Designing an Antibody Against an Acylphosphatase

The target is an acylphosphatase from Chloroflexota. The antibody's variable domains meet it at a site formed mainly by helices and neighboring loops. All structures and binding outcomes here are computed, and none has been measured.

Target sequence: MNNNSLLPENKQIHLFIDGRVQEVGFRYFVYDFAQQNGLSGWVRNRSNGQVEVLAEGSTEALTNLLNLVKQGPSSSVVTEIKFEWSDAERRYSQFSMLVTE

Starting antibody: VH: QVQLEQSGAEVKKPGSSVKVSCKASGPSSGYVILSWVRQAPGQGLEWMGRIVTYLGFQNYAQKFQGRVTFTADKSTATSYMELRSLKSEDTAVYYCARVEFLGDGFSLAVWGLGTTVTVSS VL: DIVMTQSPLSLPVIPGEPASISCRSSQSLLLDDGLTYLDWYLQKPGQSPQLLIYLVSNRASGVPDRFSGSGSGTDFTLTISRVEAEDVGVYYCLQLLQSLRLTFGGGTKLEIK

Structure prediction before any mutation:
């Protein structure tokens, strides 16, 4: 429910990124974008080789994030992205890099 | 293996500007994160800021905010540091240093040879 | 800014003897990803800095195993088990916890007696 008519709309996107995406700077790539664009949430490596992102912010910023990760950093090869949009949880005050899970 | 080629030494007057270049030689250098670091004579290393060339993001150390601009030309793999309103205290060797990702971290793994900038009247 | 404090400022050593350089940060360098973002660099006379140790204790490619790094939280040590003449130069620690605001330590000059 949007009950804050003076606040920007916040959405959430949850991403799982497949390919040659670990140890190529992908977490830093996402972290840097998030810091520059005021996103909150987190990014982590998955033990299965994926990069996982949960990001909250404006639809515009999140759409730009999605388009950016489809390309990935220059040394990566992105083969598949699974993603889901949802309403923001509004419980992340910053964007963090988390431990591998 | 990537090498960083920096422009030659500069002698400048106070109040002027200097623009130092840093060109990657070797295989494609697409997405590049570069730091600029300076070292005044007899002094330690001072981080000035960094640029993410593909994304166009720049972050400057507080001391240089407003006086320094980092730019990059992705097609020529060349990055630039411009320092304005030069003072004698800006006399230093200016290094570019490329970030490499090691394990899950990152480090300043590749350094240029440095560009000496002398500011004197 | 995270302040990085090195000691000693100057370290004269006899070749073949061990050496130890201390680096202390004003706050923990451990990030939520479980990594501690502390590097060591060597600047030999007349040269650019070069990476020695990353993430506290990992030797960069080509770095001899007489160099080792240790520490956690706010206190870090670079150790050279047997100093050689080629090890002279200035050693710097660097925090990379704040990826948008890196800070170097003040440097430790290692010199041969």
């Amino acid at each position: 429910m949007n009950n804050n008519s003076l606040l920007p709309e916040n959405k959430q996107i949850h991403l799982f990124i497949d390919g040659r995406v670990q140890e190529v700077g992908f977490r830093y790539f996402v972290y840097d974008f998030a810091q520059q664009n005021g996103l909150s949430g987190w990014v982590r490596n998955r033990s299965n080789g994926q990069v996982e992102v949960l990001a909250e912010g404006s639809t515009e910023a999140l759409t730009n994030l999605l388009n950016l990760v489809k390309q990935g950093p220059s040394s990566s090869v992105v083969t598949e992205i699974k993603f889901e949009w949802s309403d923001a949880e509004r419980r992340y005050s910053q964007f963090s890099m988390l431990v591998t899970e | 293996q990537v090498q960083l080629e920096q422009s030659g030494a500069e002698v400048k007057k106070p109040g002027s500007s200097v623009k130092v270049s840093c060109k990657a030689s070797g295989p494609s250098s697409g997405y590049v994160i570069l730091s600029w670091v300076r070292q005044a004579p007899g002094q330690g290393l001072e981080w000035m800021g960094r640029i993410v060339t593909y994304l166009g993001f720049q972050n400057y150390a507080q001391k240089f905010q407003g006086r320094v601009t980092f730019t990059a030309d992705k097609s020529t793999a060349t990055s630039y540091m411009e320092l304005r309103s030069l003072k004698s205290e800006d006399t230093a060797v200016y290094y570019c240093a490329r970030v490499e990702f090691l394990g899950d971290g990152f480090s300043l793994a590749v350094w240029g040879l440095g560009t000496t900038v002398t500011v004197s009247s | 800014d995270i302040v990085m404090t090195q000691s000693p400022l100057s370290l004269p050593v006899i070749p073949g003897e061990p050496a130890s350089i201390s680096c202390r940060s004003s706050q923990s360098l451990l990030l939520d990803d479980g990594l501690t973002y502390l590097d060591w660099y060597l600047q030999k006379p007349g040269q650019s800095p070069q990476l020695l140790i990353y993430l506290v204790s990992n030797r960069a490619s080509g770095v001899p195993d007489r160099f080792s790094g240790s520490g956690s939280g706010t206190d870090f040590t670079l150790t050279i088990s047997r100093v050689e003449a080629e090890d002279v130069g200035v050693y710097y620690c660097l925090q990379l916890l704040q990826s948008l605001r890196l800070t170097f330590g003040g440097g430790t000059k290692l010199e041969i007696k």

Numbering runs sequentially along each chain rather than following an antibody scheme. Each mutant is built on and compared with the baseline, the best design so far.

Problem: Heavy-chain Gly30 grazes target Ser74, and heavy-chain Tyr31 rests against target Phe29 and Pro73. What do G30N and Y31W do together?

Solution: Predicted binding is essentially unchanged. Both new residues make backbone hydrogen bonds with Ser74, and the tryptophan adds target Gly72 to its packing. Extra contacts need not improve a design.

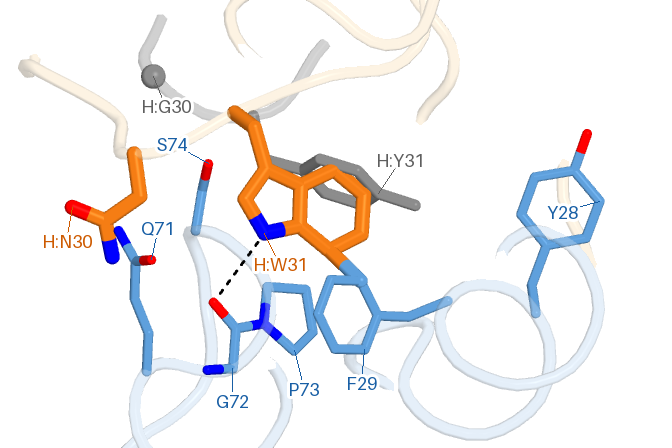
Heavy-chain G30N and Y31W near target Phe29, Pro73 and Ser74, with old side chains gray, new ones orange and target residues blue. Here and below, any dashes link polar atoms that lie close in one sampled model; some don't hold up in repeat predictions, and the text doesn't count them.

Problem: In the third heavy-chain binding loop, Phe101 packs against target Val24, Gly25 and Tyr28, and Phe106 against Tyr28. How does F101N with F106W fare?

Solution: This mutant is predicted to bind much more weakly, and its placement is too uncertain to read contacts from. Losing a ring at 101, enlarging one at 106, or both could be responsible.

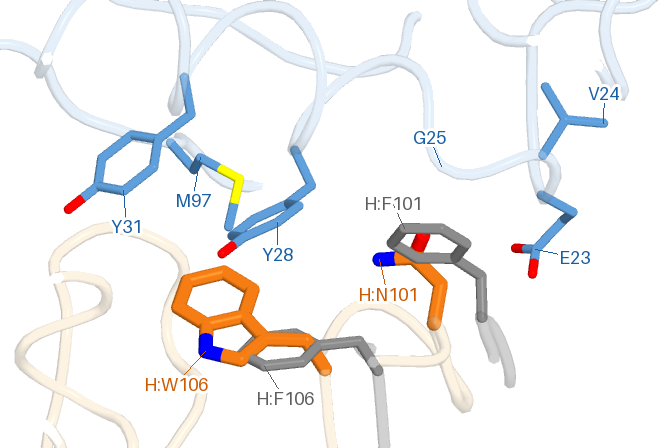
Heavy-chain F101N and F106W with target Val24, Gly25 and Tyr28.

Problem: Heavy-chain Asp104 hydrogen-bonds to target Asn45, makes a backbone hydrogen bond with target Arg27, and lies near the like-charged target Glu23. What follows from D104E?

Solution: The edit is predicted to stabilize the complex and enters the baseline. Glutamate keeps those interactions, adds a salt bridge to Arg27, and packs against Glu23 while hydrogen-bonding to its backbone. One more methylene probably gives the acid the reach it needs.

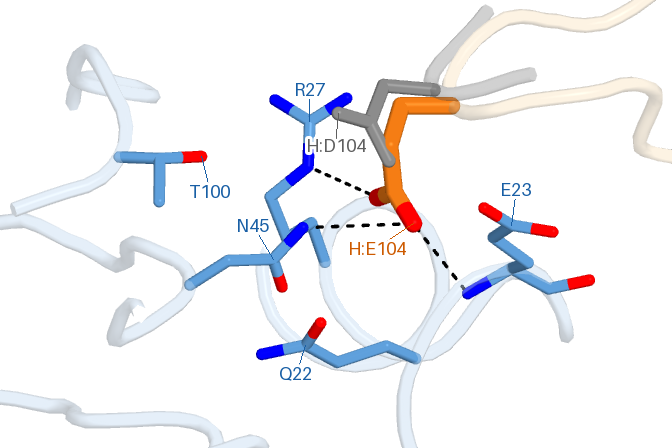
Heavy-chain D104E with target Glu23, Arg27 and Asn45.

Problem: Heavy-chain Leu102 has no lasting target contact, while heavy-chain Phe106 lies against target Tyr28. What happens with L102I and F106V?

Solution: The pair is predicted to bind more tightly, and both edits are kept. Val106 still meets Tyr28, and Ile102 stays clear of the target. Heavy-chain Tyr31, Arg50 and Tyr54 gain contacts with target Leu68, Gln36 and Phe33, respectively, while others, including those to target Pro73 and Gln71, disappear. The antibody may settle better, though neither edit can be credited alone.

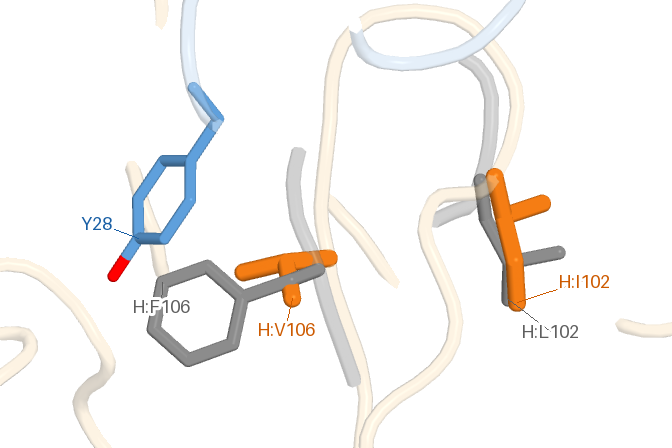
Heavy-chain F106V and L102I with target Tyr28, the old binder overlaid on the new pose.

Problem: Heavy-chain Asn59 brushes target Gln36, and light-chain Asp32 skims the target loop around Met97. How do heavy-chain N59Y and light-chain D32L affect binding?

Solution: Together they are predicted to destabilize the complex greatly. Leu32 packs against target Leu98, but Tyr59 gains nothing, and heavy-chain Tyr54 loses target Phe33 and Asn64. That loss may outweigh the new packing.

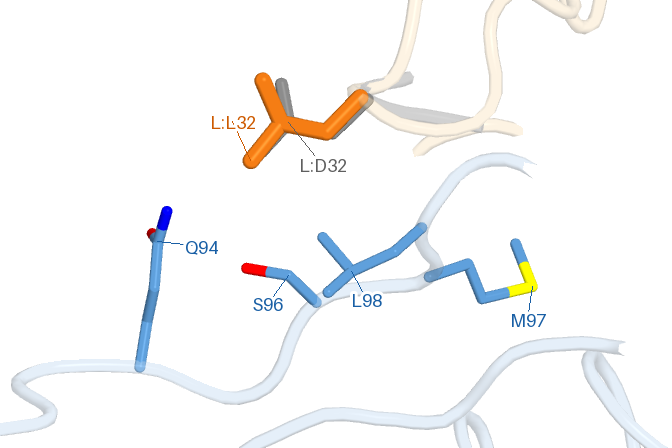
Light-chain D32L with target Gln94, Ser96, Met97 and Leu98.

Problem: Light-chain Tyr37 sits against target Tyr28 and Met97. What does Y37D do?

Solution: It is predicted to bind far more weakly. Aspartate hardly reaches Tyr28, and the antibody shifts. A short, charged side chain is probably a poor substitute for a ring covering these largely nonpolar neighbors.

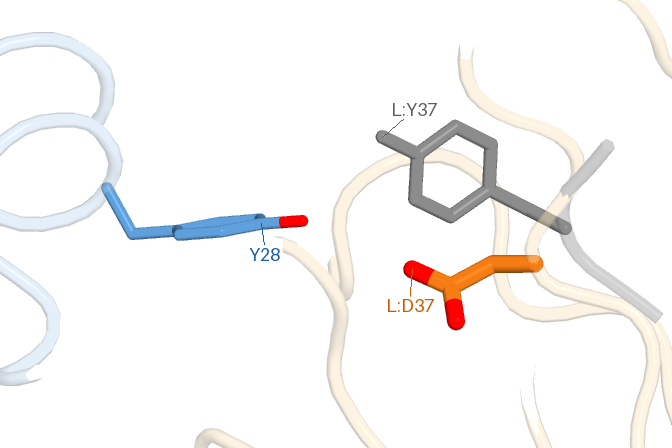
Light-chain Y37D with target Tyr28, the old binder overlaid on the new pose.

Problem: Light-chain Ser99 touches target Tyr28 and hydrogen-bonds to target Asp32. What is the effect of S99R?

Solution: The complex is predicted to be strongly destabilized. Arginine packs against target Tyr28 and Tyr31 but forms no salt bridge with Asp32, and heavy-chain Tyr54 and Leu55 lose target Asn64. It may be too long for this spot.

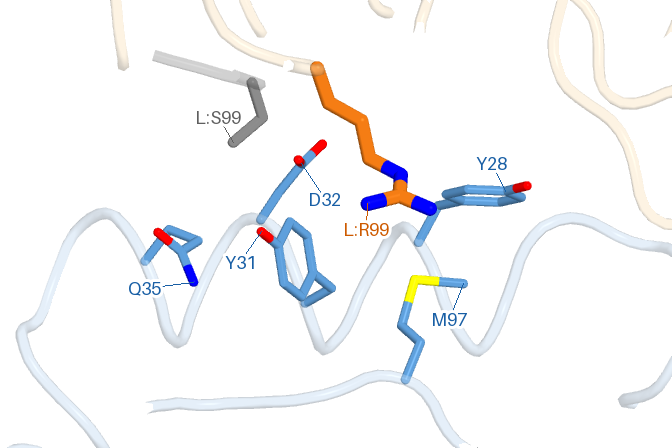
Light-chain S99R with target Tyr28, Tyr31, Asp32 and Gln35.

Problem: Light-chain Asp32 only skims the target's Met97 loop, while light-chain Ser99 contacts target Tyr28 and Asp32. What if light-chain D32T and S99T are combined?

Solution: This mutant is predicted to bind more weakly. Thr32 hydrogen-bonds to the Met97 backbone, and Thr99 keeps serine's contacts while adding target Tyr31. Heavy-chain Tyr54 again loses target Phe33 and Asn64, so local gains may carry a distant cost.

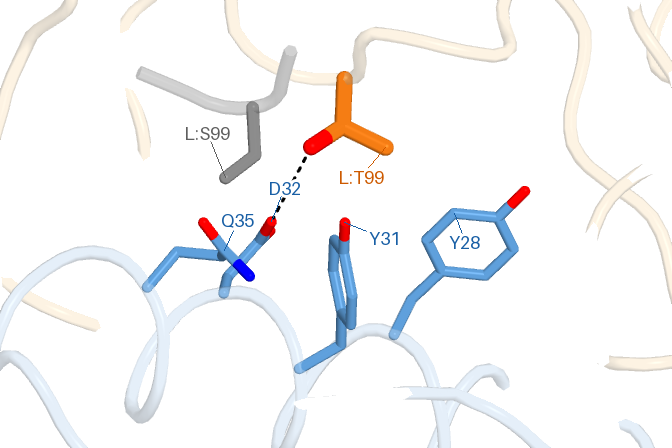
Light-chain S99T with target Tyr28, Tyr31, Asp32 and Gln35.

Problem: With light-chain Ser99 beside target Tyr28 and Asp32, how does S99D compare?

Solution: Aspartate is predicted to destabilize the complex. It gives up both contacts and packs against target Tyr31 as the antibody moves. Repulsion from target Asp32 is a likely cause.

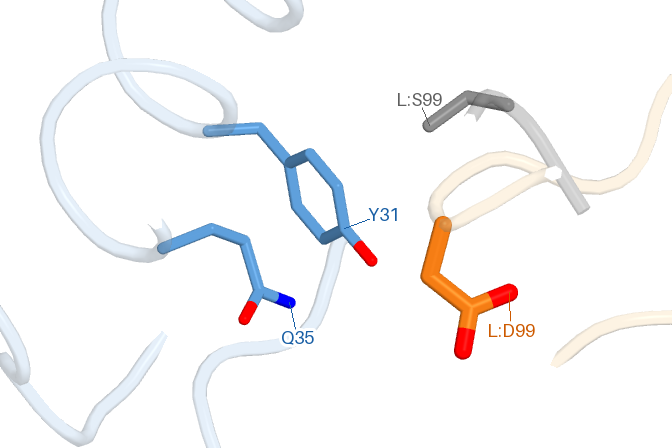
Light-chain S99D with target Tyr31 and Gln35, the old binder overlaid on the new pose.

Problem: Heavy-chain Val106 packs against target Tyr28. What comes of V106M?

Solution: The mutant is predicted to bind much more weakly. Methionine still touches Tyr28, but the antibody shifts, losing the contacts with target Leu68, Gln36 and Phe33 that arrived with L102I and F106V. Compact valine seems to support that arrangement better than a long, flexible chain.

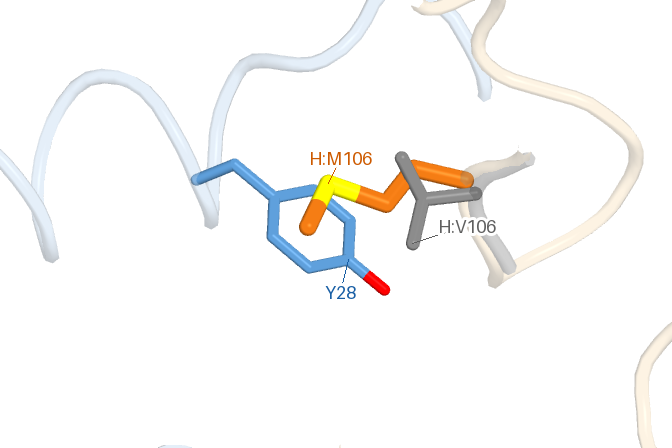
Heavy-chain V106M with target Tyr28, the old binder overlaid on the new pose.

Problem: Light-chain Leu96 makes a backbone hydrogen bond with target Tyr28. Does L96T matter?

Solution: The predicted complex is about as stable as before. The bond persists, presumably because it does not depend on this side chain.

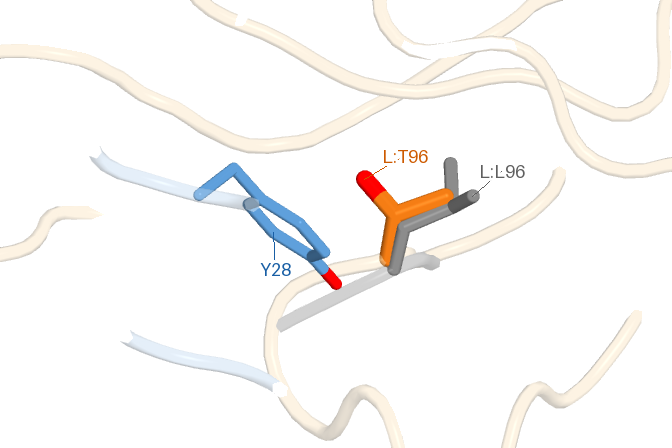
Light-chain L96T with target Tyr28.

Problem: Heavy-chain Asn59 has only a glancing contact with target Gln36. What does N59K bring?

Solution: Lysine is predicted to destabilize the complex severely. It too just grazes Gln36, while heavy-chain Arg50 loses its hydrogen bond there and heavy-chain Tyr54 loses contacts. Like tyrosine, lysine may be large enough to disturb its neighbors.

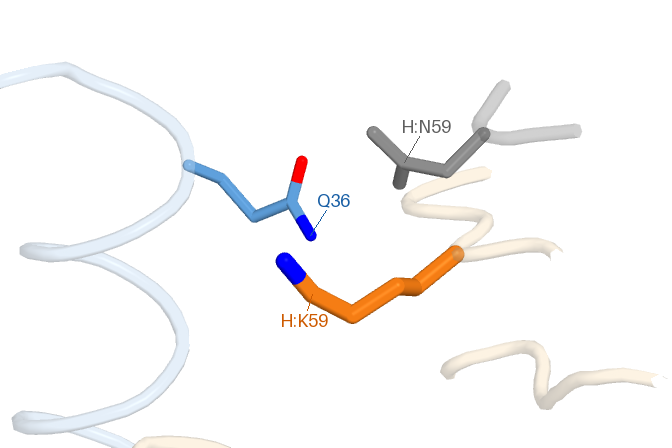
Heavy-chain N59K with target Gln36.

Problem: Light-chain Ser99 offers packing to target Tyr28 and a hydrogen bond to target Asp32. What happens with S99P?

Solution: The proline mutant is predicted to bind more tightly and becomes the baseline. The hydrogen bond goes, but the ring nestles against target Tyr28, Tyr31, Asp32 and Gln35. A compact, uncharged shape probably fits this helix face, and proline may also stiffen the loop.

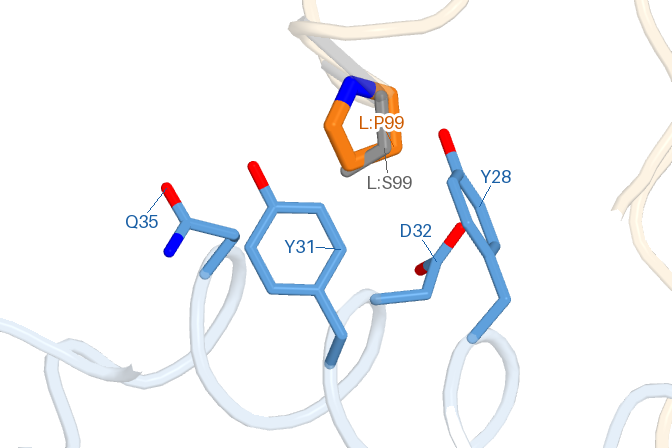
Light-chain S99P with target Tyr28, Tyr31, Asp32 and Gln35.

Problem: Light-chain Asp32 lightly touches target Gln94 and Ser96 through Val99. How does D32N fare?

Solution: Predicted binding stays about level. Asparagine makes the same faint contacts, suggesting that the charge contributes little.

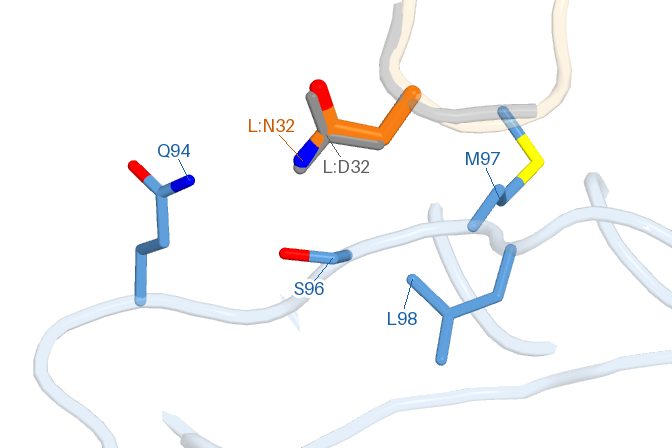
Light-chain D32N with target Gln94, Ser96, Met97 and Leu98.

Problem: Heavy-chain Phe101 now covers target Gly25, Tyr28, Phe29 and Pro73. What does F101Y change?

Solution: Little changes in predicted stability. Tyrosine covers the same residues, so the ring appears to do the work.

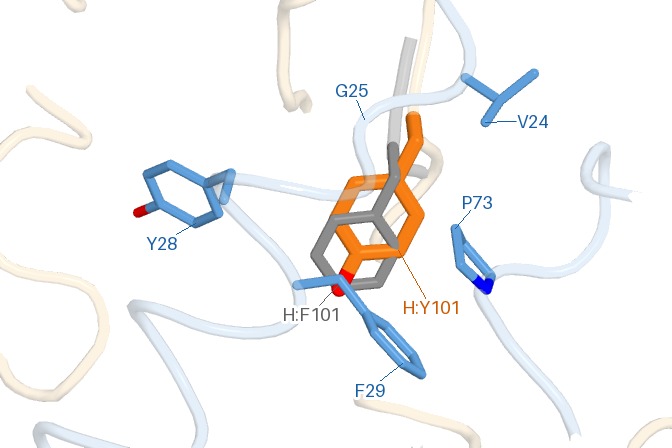
Heavy-chain F101Y with target Gly25, Tyr28, Phe29 and Pro73.

Problem: Heavy-chain Leu55 rests on target Asn64, and heavy-chain Val106 on target Tyr28. What results from L55Y with V106M?

Solution: The pair is predicted to bind far more weakly. Tyr55 packs against target Phe29, Asp32, Phe33 and Leu68 and hydrogen-bonds to the Phe29 backbone. Met106 still meets Tyr28, but the losses seen with V106M alone recur, so methionine may be enough to explain the result.

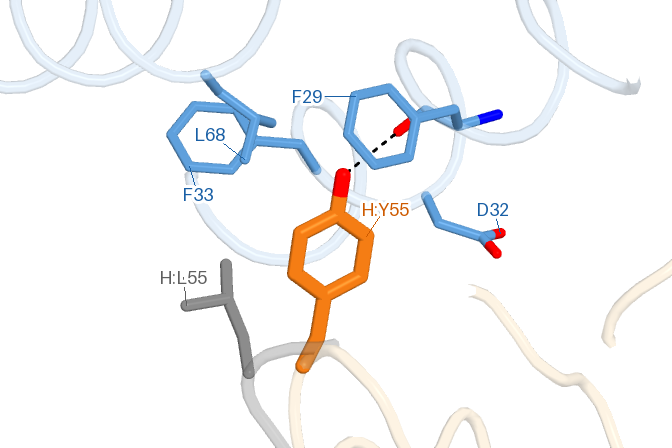
Heavy-chain L55Y with target Phe29, Asp32, Phe33 and Leu68, the old binder overlaid on the new pose.

The best design carries heavy-chain L102I, D104E and F106V with light-chain S99P. It is predicted to bind much more tightly than the starting antibody, with a confidently modelled interface.

Final antibody: VH: QVQLEQSGAEVKKPGSSVKVSCKASGPSSGYVILSWVRQAPGQGLEWMGRIVTYLGFQNYAQKFQGRVTFTADKSTATSYMELRSLKSEDTAVYYCARVEFIGEGVSLAVWGLGTTVTVSS VL: DIVMTQSPLSLPVIPGEPASISCRSSQSLLLDDGLTYLDWYLQKPGQSPQLLIYLVSNRASGVPDRFSGSGSGTDFTLTISRVEAEDVGVYYCLQLLQPLRLTFGGGTKLEIK

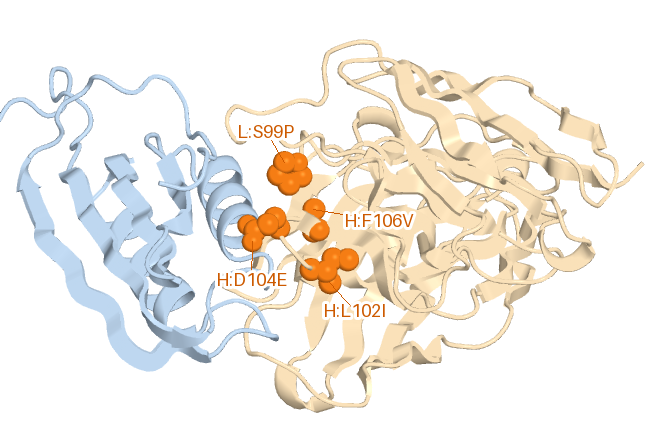
The final complex, with the target pale blue, the binder pale orange and the changed side chains as orange spheres.

The predictions favor surrounding target Tyr28 with well-fitted side chains: an aromatic ring at heavy-chain 101, valine at heavy-chain 106 (introduced with Ile102), tyrosine at light-chain 37 and proline at light-chain 99. Around this core, heavy-chain Glu104 and light-chain Asp33 pair with target Arg27, heavy-chain Arg50 holds target Asp32 and Gln36, and heavy-chain Tyr54 lies against target Phe33, Asn64 and Leu68.

They disfavor methionine at heavy-chain 106, lysine at heavy-chain 59, aspartate at light-chain 37, and either charge at light-chain 99. New contacts are best judged alongside what the rest of the interface loses.